The target is a putative nucleotidyltransferase from Pseudomonadota, or possibly one domain of it.

Target sequence: MTFDITTYHFYQKLIQLPFVEKIILFGSRANGTFRPKSDIDIAIFCPSADTYQWNEVLNIIEDADTLLSIDCINLNDLPSNSSLKATIEANGIVIYEKIKS

Starting minibinder: NDAQLIARVRRILASLRAARRGEIGKDDQRRTLRAALQFGISAASDPEERRELLEKYLDWRANKKTMTSEELQELAAELIESMESIEAALEQ

Folding the sequences together gives this model.
Amino acid sequence: MTFDITTYHFYQKLIQLPFVEKIILFGSRANGTFRPKSDIDIAIFCPSADTYQWNEVLNIIEDADTLLSIDCINLNDLPSNSSLKATIEANGIVIYEKIKS
Amino acid sequence: NDAQLIARVRRILASLRAARRGEIGKDDQRRTLRAALQFGISAASDPEERRELLEKYLDWRANKKTMTSEELQELAAELIESMESIEAALEQ
């Protein structure tokens, strides 16, 4: 069974949010070590999002069309010296980037 | 708006209390802890509280597969306190 996150309805809903600027797949599904039941790990770059807008993201994740666990990180919450942020930026796969203008 | 955030924190609190009591399986405990941490980091108004929740989240991510039932219940208890604080702040 292949994994293509862009076919999920939750992905389609996320990219329609105007404050979402980038989505990065990371973790085992990005580095090819995943199992069929592995979590989906995504980081979202939404620097202007407030708590209410982030709650919209959490609603979408909560209602996602998969039984897999989705670990969804607001990239702006990670400090610049975080090893996780460095790993996401170095090894993550950009699966969405909003085109400006 | 605040009503939606209050509804989410109350739903999370109910799940955390079940997780603390060991009334749900480990997979459901892990989902509950993840949901509480992900919401709390963004919803806490105190920067130090956000930093502490982020540290708990990173530790949980690193250890979740090997955590004992007691460790999962202890984290649930800690997160109940955090979520109660967030709920009180939202209700003001």

All structures and binding effects described here are computed, not measured.

Round 1 makes the binder substitution L5→R in helix 1, where leucine packs against target T51, Y52 and N55. Following this change, the complex is predicted to be less stable. Arginine still reaches all three, now hydrogen bonding to T51, but binder R8 and S42 each lose a contact. A compact nonpolar side chain probably seats this helix better.

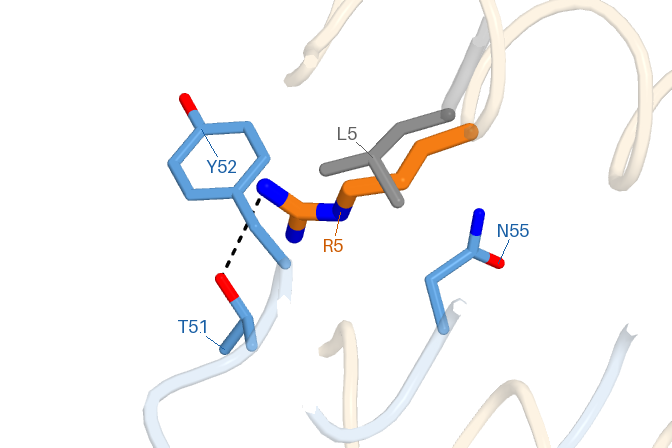
L5→R beside target T51, Y52 and N55, with the old side chain gray, the new one orange and target residues blue. Each close-up shows one of several predicted models, with close polar atoms joined by dashes; some don't hold up in repeat predictions, and the text doesn't count them.

Round 2 tries D2→E/R34→K/Y57→E. Binder D2 hydrogen bonds to target Y52, R34 to the target's I70 backbone, and Y57 to target D71; the latter two also pack on D71. Predicted binding deteriorates versus the running best. K34 keeps the backbone bond, but E2 only grazes Y52 and E57 finds no lasting partner. Trading a ring for a negative charge near D71 is one plausible cause.

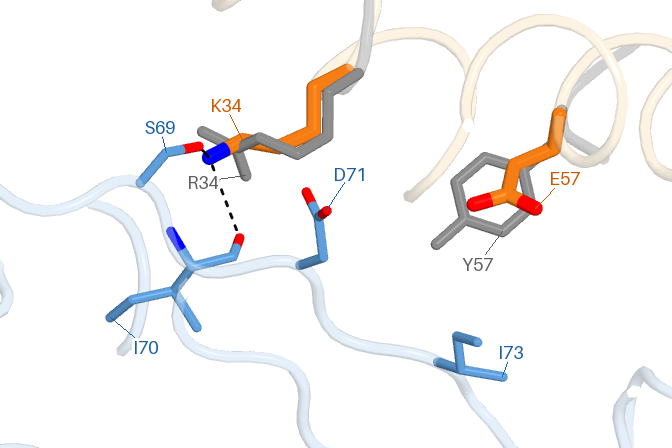
R34→K/Y57→E with target S69, I70, D71 and I73.

In round 3, R11→H/Q38→W/Y57→H alters a salt bridge to target E62, a hydrogen bond to the target's C72 backbone, and the ring lying on target D71 and I73. The combination is a large predicted loss for binding. No reliable pose emerges, so contacts cannot tell us which substitution matters.

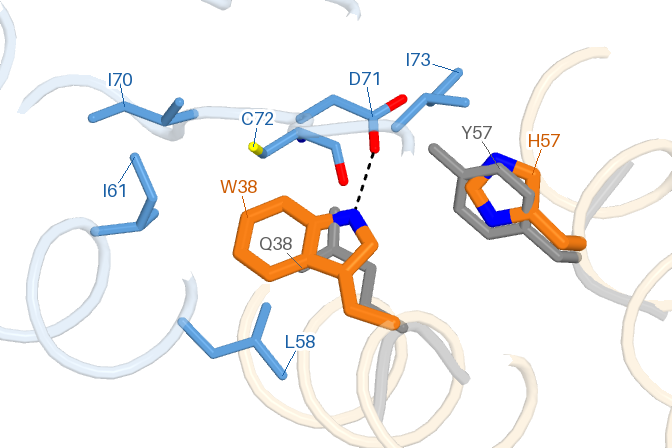
Q38→W/Y57→H with target L58, I61, I70, D71, C72 and I73.

Round 4 brings N1→Y/S42→Y/A43→S. Binder N1 and A43 hardly reach the target, whereas S42 hydrogen bonds to its T51, W54 and D77. With these in place, modelled binding falls sharply. Y42 spreads across target A49, D50, T51, W54, N74 and D77, but the original hydrogen bonds are gone. The rigid ring may fit poorly, though its effect is not isolated.

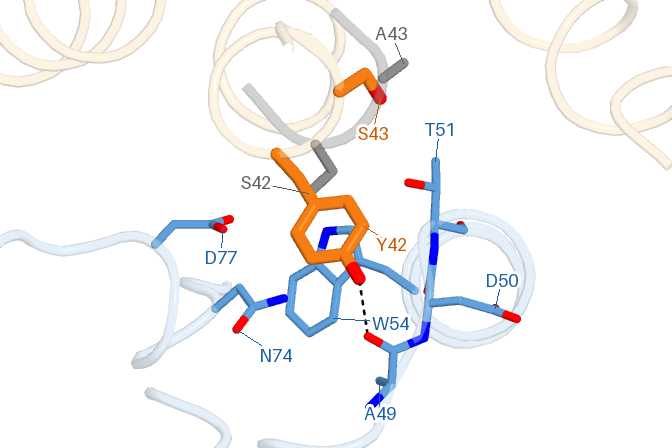
S42→Y/A43→S with target A49, D50, T51, W54, N74 and D77.

Round 5 tests A43→L/L58→I/R61→G. In helix 3, binder L58 rests on target L84, while R61 packs on target F26 and forms salt bridges with D41 and D71. The predicted effect on binding is a large reduction. I58 retains its contact and L43 stays peripheral, but glycine holds none of arginine's partners. That loss, along with glycine's tendency to loosen helices, is the likeliest explanation.

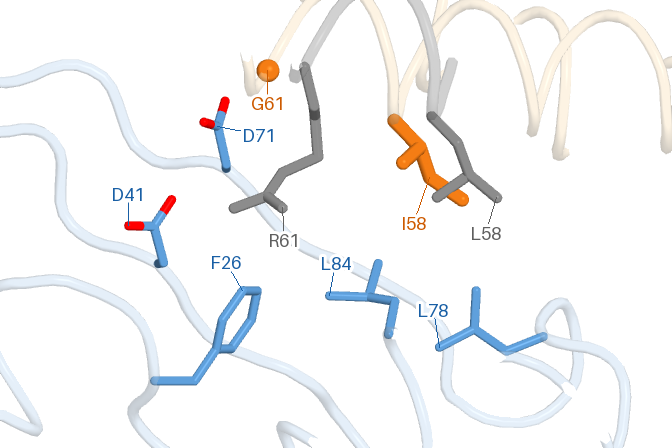
R61→G/L58→I with target F26, D41, D71, L78 and L84.

Round 6, D2→M/L5→N/Y57→K, replaces the two binder residues that engage target Y52 and the ring over target D71 and I73. The modelled complex is much less stable. M2 loses its hydrogen bond and N5 leaves target T51. K57 gains a salt bridge to D71 but no longer covers I73, so new polar contacts apparently fail to repay the lost packing.

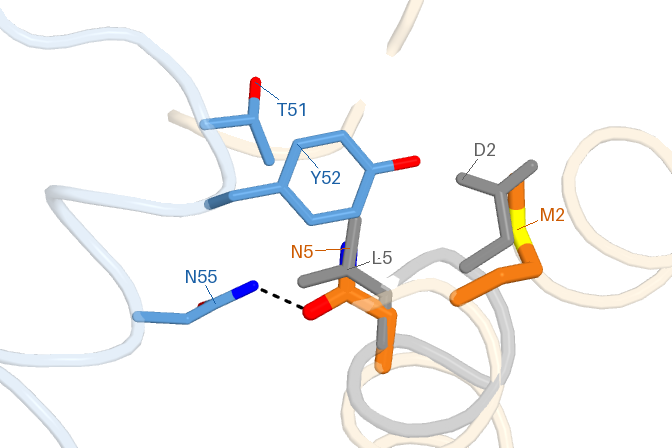
L5→N/D2→M with target T51, Y52 and N55.

Round 7 introduces R8→P/R11→N/F39→V. Both binder arginines pair with target E62, R8 also engages the target's N55, L58 and N59, and binder F39 packs on that same leucine. Computed binding deteriorates steeply versus the running best. Nearly all these contacts disappear, and proline may also distort helix 1.

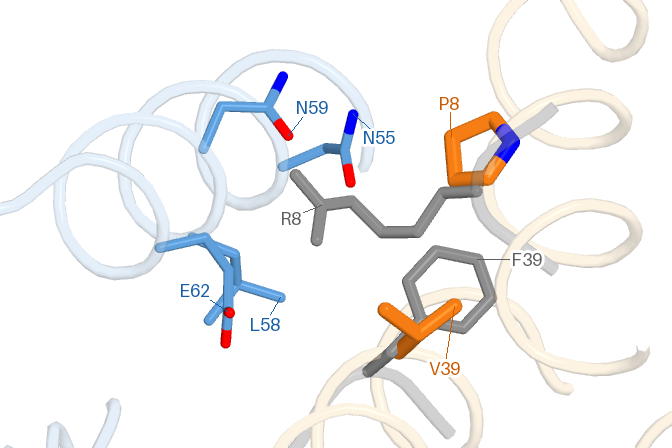
R8→P/F39→V with target N55, L58, N59 and E62.

Round 8 makes R34→E alone, in helix 2, where arginine lies against target I70 and D71. This is a large predicted loss for binding. The variant has no trustworthy pose, but repulsion between glutamate and D71 is a reasonable inference.

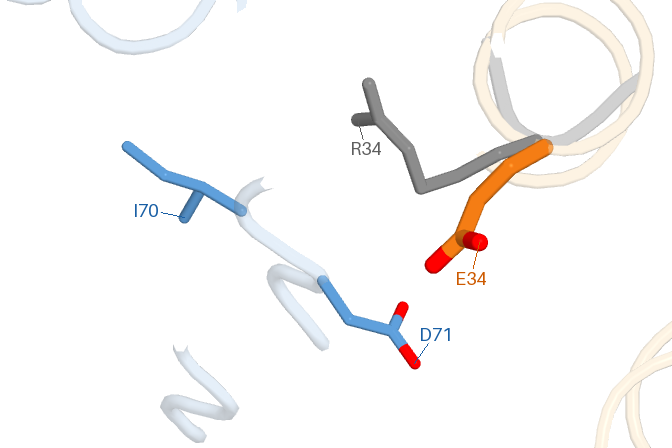
R34→E, laid onto the earlier design's pose, with target I70 and D71.

Round 9 combines N1→D/R34→I/F39→L, changing the binder's loosely engaged first residue, its arginine on target I70 and D71, and its ring on target L58. With these in place, predicted binding falls. I34 packs on D71 without bonding to I70, L39 still meets L58, and helix 1 loses some packing on target T51 and N55. These shifts do not single out a cause.

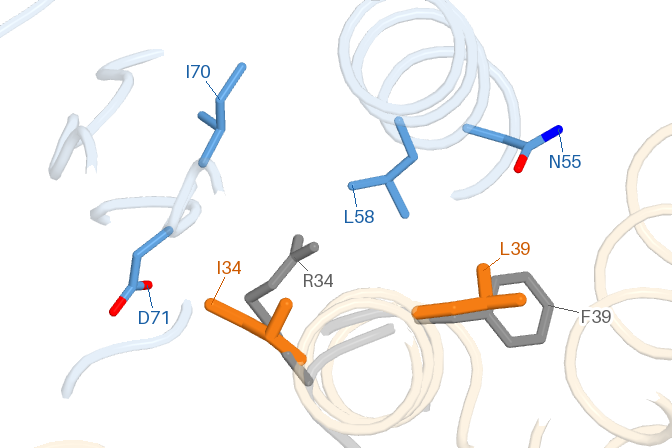
R34→I/F39→L with target N55, L58, I70 and D71.

Round 10 tries L5→E at the leucine covering target T51, Y52 and N55. Its predicted effect on binding is a large reduction. Glutamate keeps only a hydrogen bond to T51. Every polar replacement tried here has fared worse, suggesting that this patch prefers nonpolar packing.

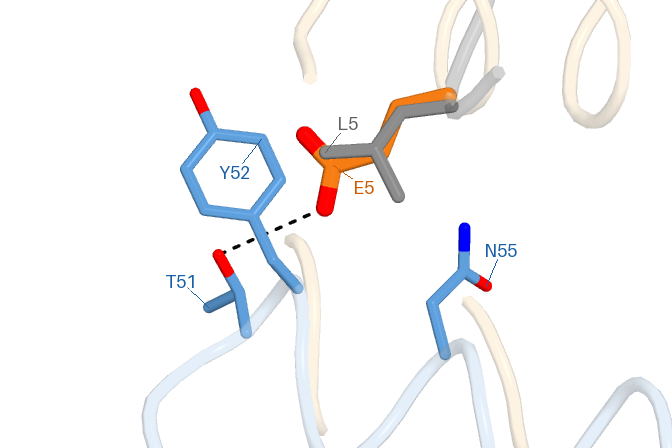
L5→E with target T51, Y52 and N55.

Round 11 is Q4→R/R34→Q/R61→G. Binder Q4 only brushes target N55, R34 bonds to the target's I70 backbone, and R61 bridges target D41 and D71. The complex is computed to be far less stable. Q34 preserves the backbone bond, while R4 and G61 make no lasting contact. As in round 5, suspicion falls on losing R61.

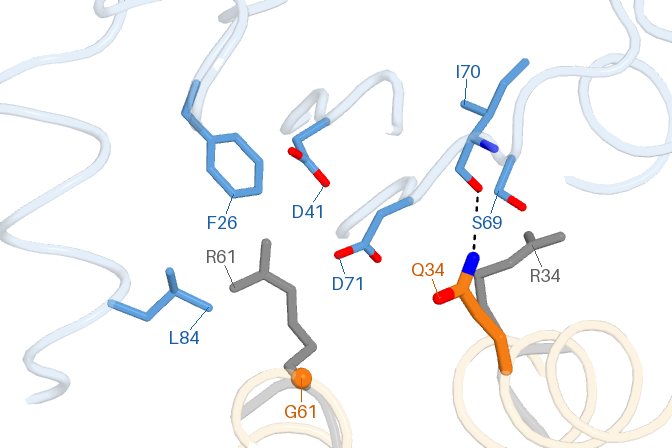
R34→Q/R61→G with target F26, D41, S69, I70, D71 and L84.

Round 12 takes R34→I by itself, again replacing the arginine against target I70 and D71. Predicted binding improves, and this variant becomes the running best. Isoleucine gives up the backbone bond but packs on D71, and binder Q38 now packs on target L58 and C72. The shorter side chain may let helix 2 settle more closely. The setback in round 9 therefore probably involves its other substitutions.

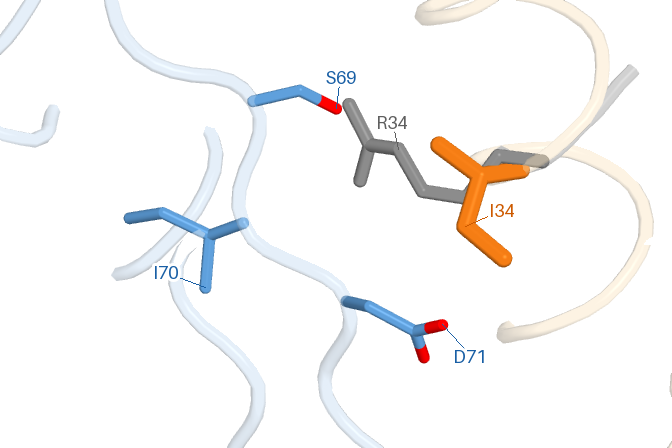
R34→I with target S69, I70 and D71.

Round 13 tests Q38→A on this new background, where glutamine packs on target L58 and C72 and bonds to the target's I70 and C72 backbone. The substitution is predicted to be roughly binding-neutral and is not kept. Alanine retains only a hydrogen bond from its own backbone to target W54, and binder I34 leaves D71. Glutamine's contacts seem dispensable, perhaps because burying a polar amide costs about what it earns.

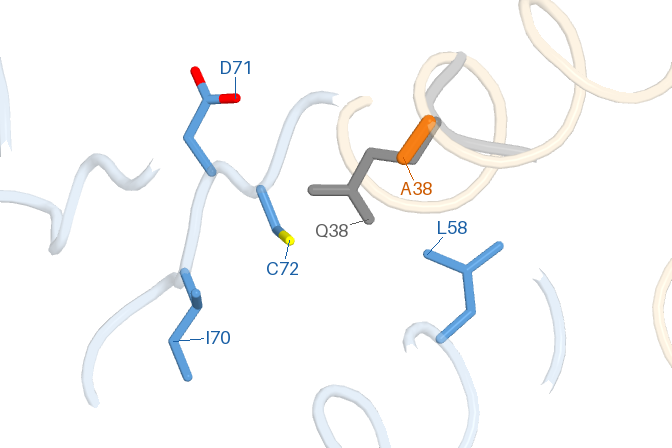
Q38→A with target L58, I70, D71 and C72.

Round 14 applies N1→L/Q4→R/R8→Y. The first two binder positions are marginal, while R8 engages target N55, L58, N59 and E62. With these in place, computed binding falls. L1 and R4 have no stable partners, and Y8 keeps only the packing on L58. Losing arginine's hydrogen bonds and salt bridge probably accounts for the decline.

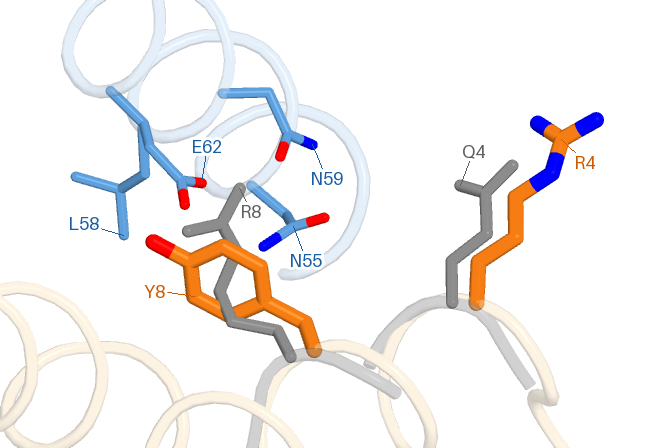
R8→Y/Q4→R with target N55, L58, N59 and E62.

Round 15 makes T32→A/Q38→A/L54→I. Binder T32 has no regular target contact, Q38 lies against target L58 and C72, and binder L54 packs on target P79. The predicted effect on binding is an improvement, and all three join I34 in the running best.

A32 stays out of contact, A38 keeps its backbone bond, and I54 still meets P79. The gains appear elsewhere: binder R30 pairs with target D39, R31 bonds to target S69, and Y57 reaches target L78. Since Q38→A alone was neutral, the other substitutions or their combination presumably help, perhaps by adjusting how the helices sit.

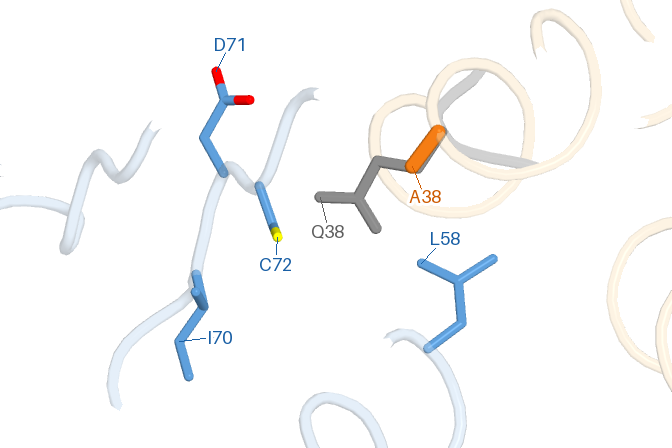
Q38→A with target L58, I70, D71 and C72.

Round 16 tries S42→R, where serine packs on target W54 and bonds through its backbone to target T51. The modelled complex is about equally stable, so serine stays. Arginine packs on both and forms a salt bridge with target D77, but loses the backbone bond. The exchange seems even, and it shows that a long, flexible side chain can fit here.

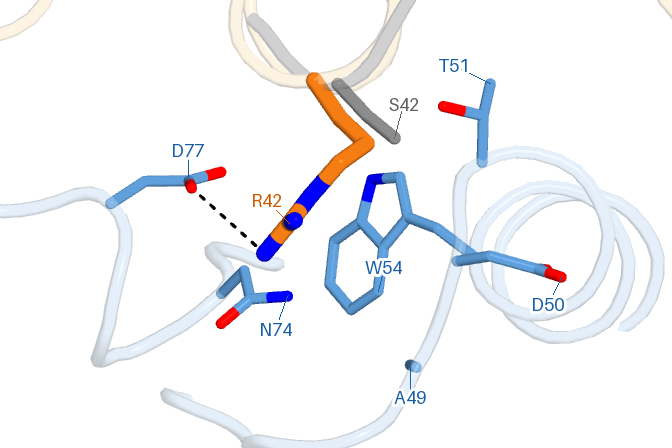
S42→R with target A49, D50, T51, W54, N74 and D77.

Round 17 tests K26→Q/S42→R/E49→D, changing the serine at target T51 and W54 and two binder residues without persistent target contacts. Predicted binding holds steady, and the running best is unchanged. R42 again pairs with target D77 and also bonds to the target's A49 backbone, while binder R30 loses its salt bridge. Gains and losses may cancel.

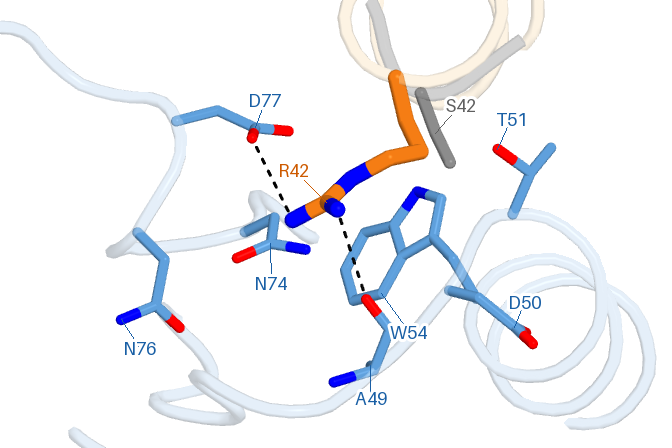
S42→R with target A49, D50, T51, W54, N74, N76 and D77.

The best design overall comes from round 15 and carries T32→A/R34→I/Q38→A/L54→I. It is predicted to bind far better than the start, with a confidently modelled interface.

Final sequence: NDAQLIARVRRILASLRAARRGEIGKDDQRRALIAALAFGISAASDPEERRELIEKYLDWRANKKTMTSEELQELAAELIESMESIEAALEQ

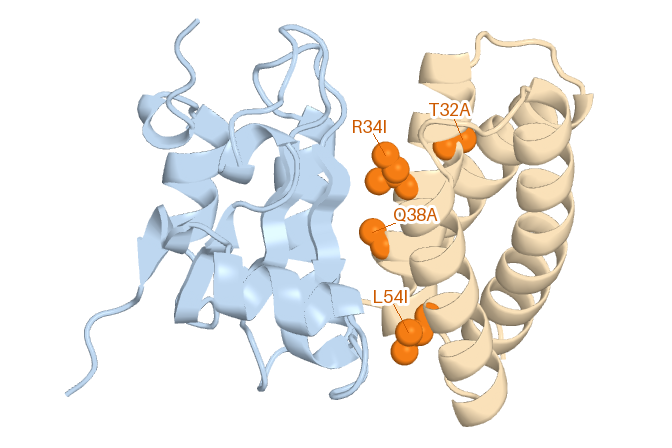
The final complex, with the target pale blue, the binder pale orange and side chains that differ from the start as orange spheres.

Against this target, the predictions favor nonpolar packing alongside well-placed positive charges. Helix 1 is best served by leucine at 5 over target T51, Y52 and N55, with arginines at 8 and 11 facing target E62. Helix 3 favors tyrosine at 57 over target D71 and I73, and arginine at 61 between target D41 and D71. Apart from position 5, these preferences rest on combined substitutions.

In helix 2, the predictions favor isoleucine over arginine at 34 and retain phenylalanine at 39 against target L58. Alanine suffices at 38, and serine or arginine serves at 42. They argue against polar residues at 5, negative charge near target D71, and proline or glycine in place of the interface arginines, and more tentatively against large rings at 38 and 42.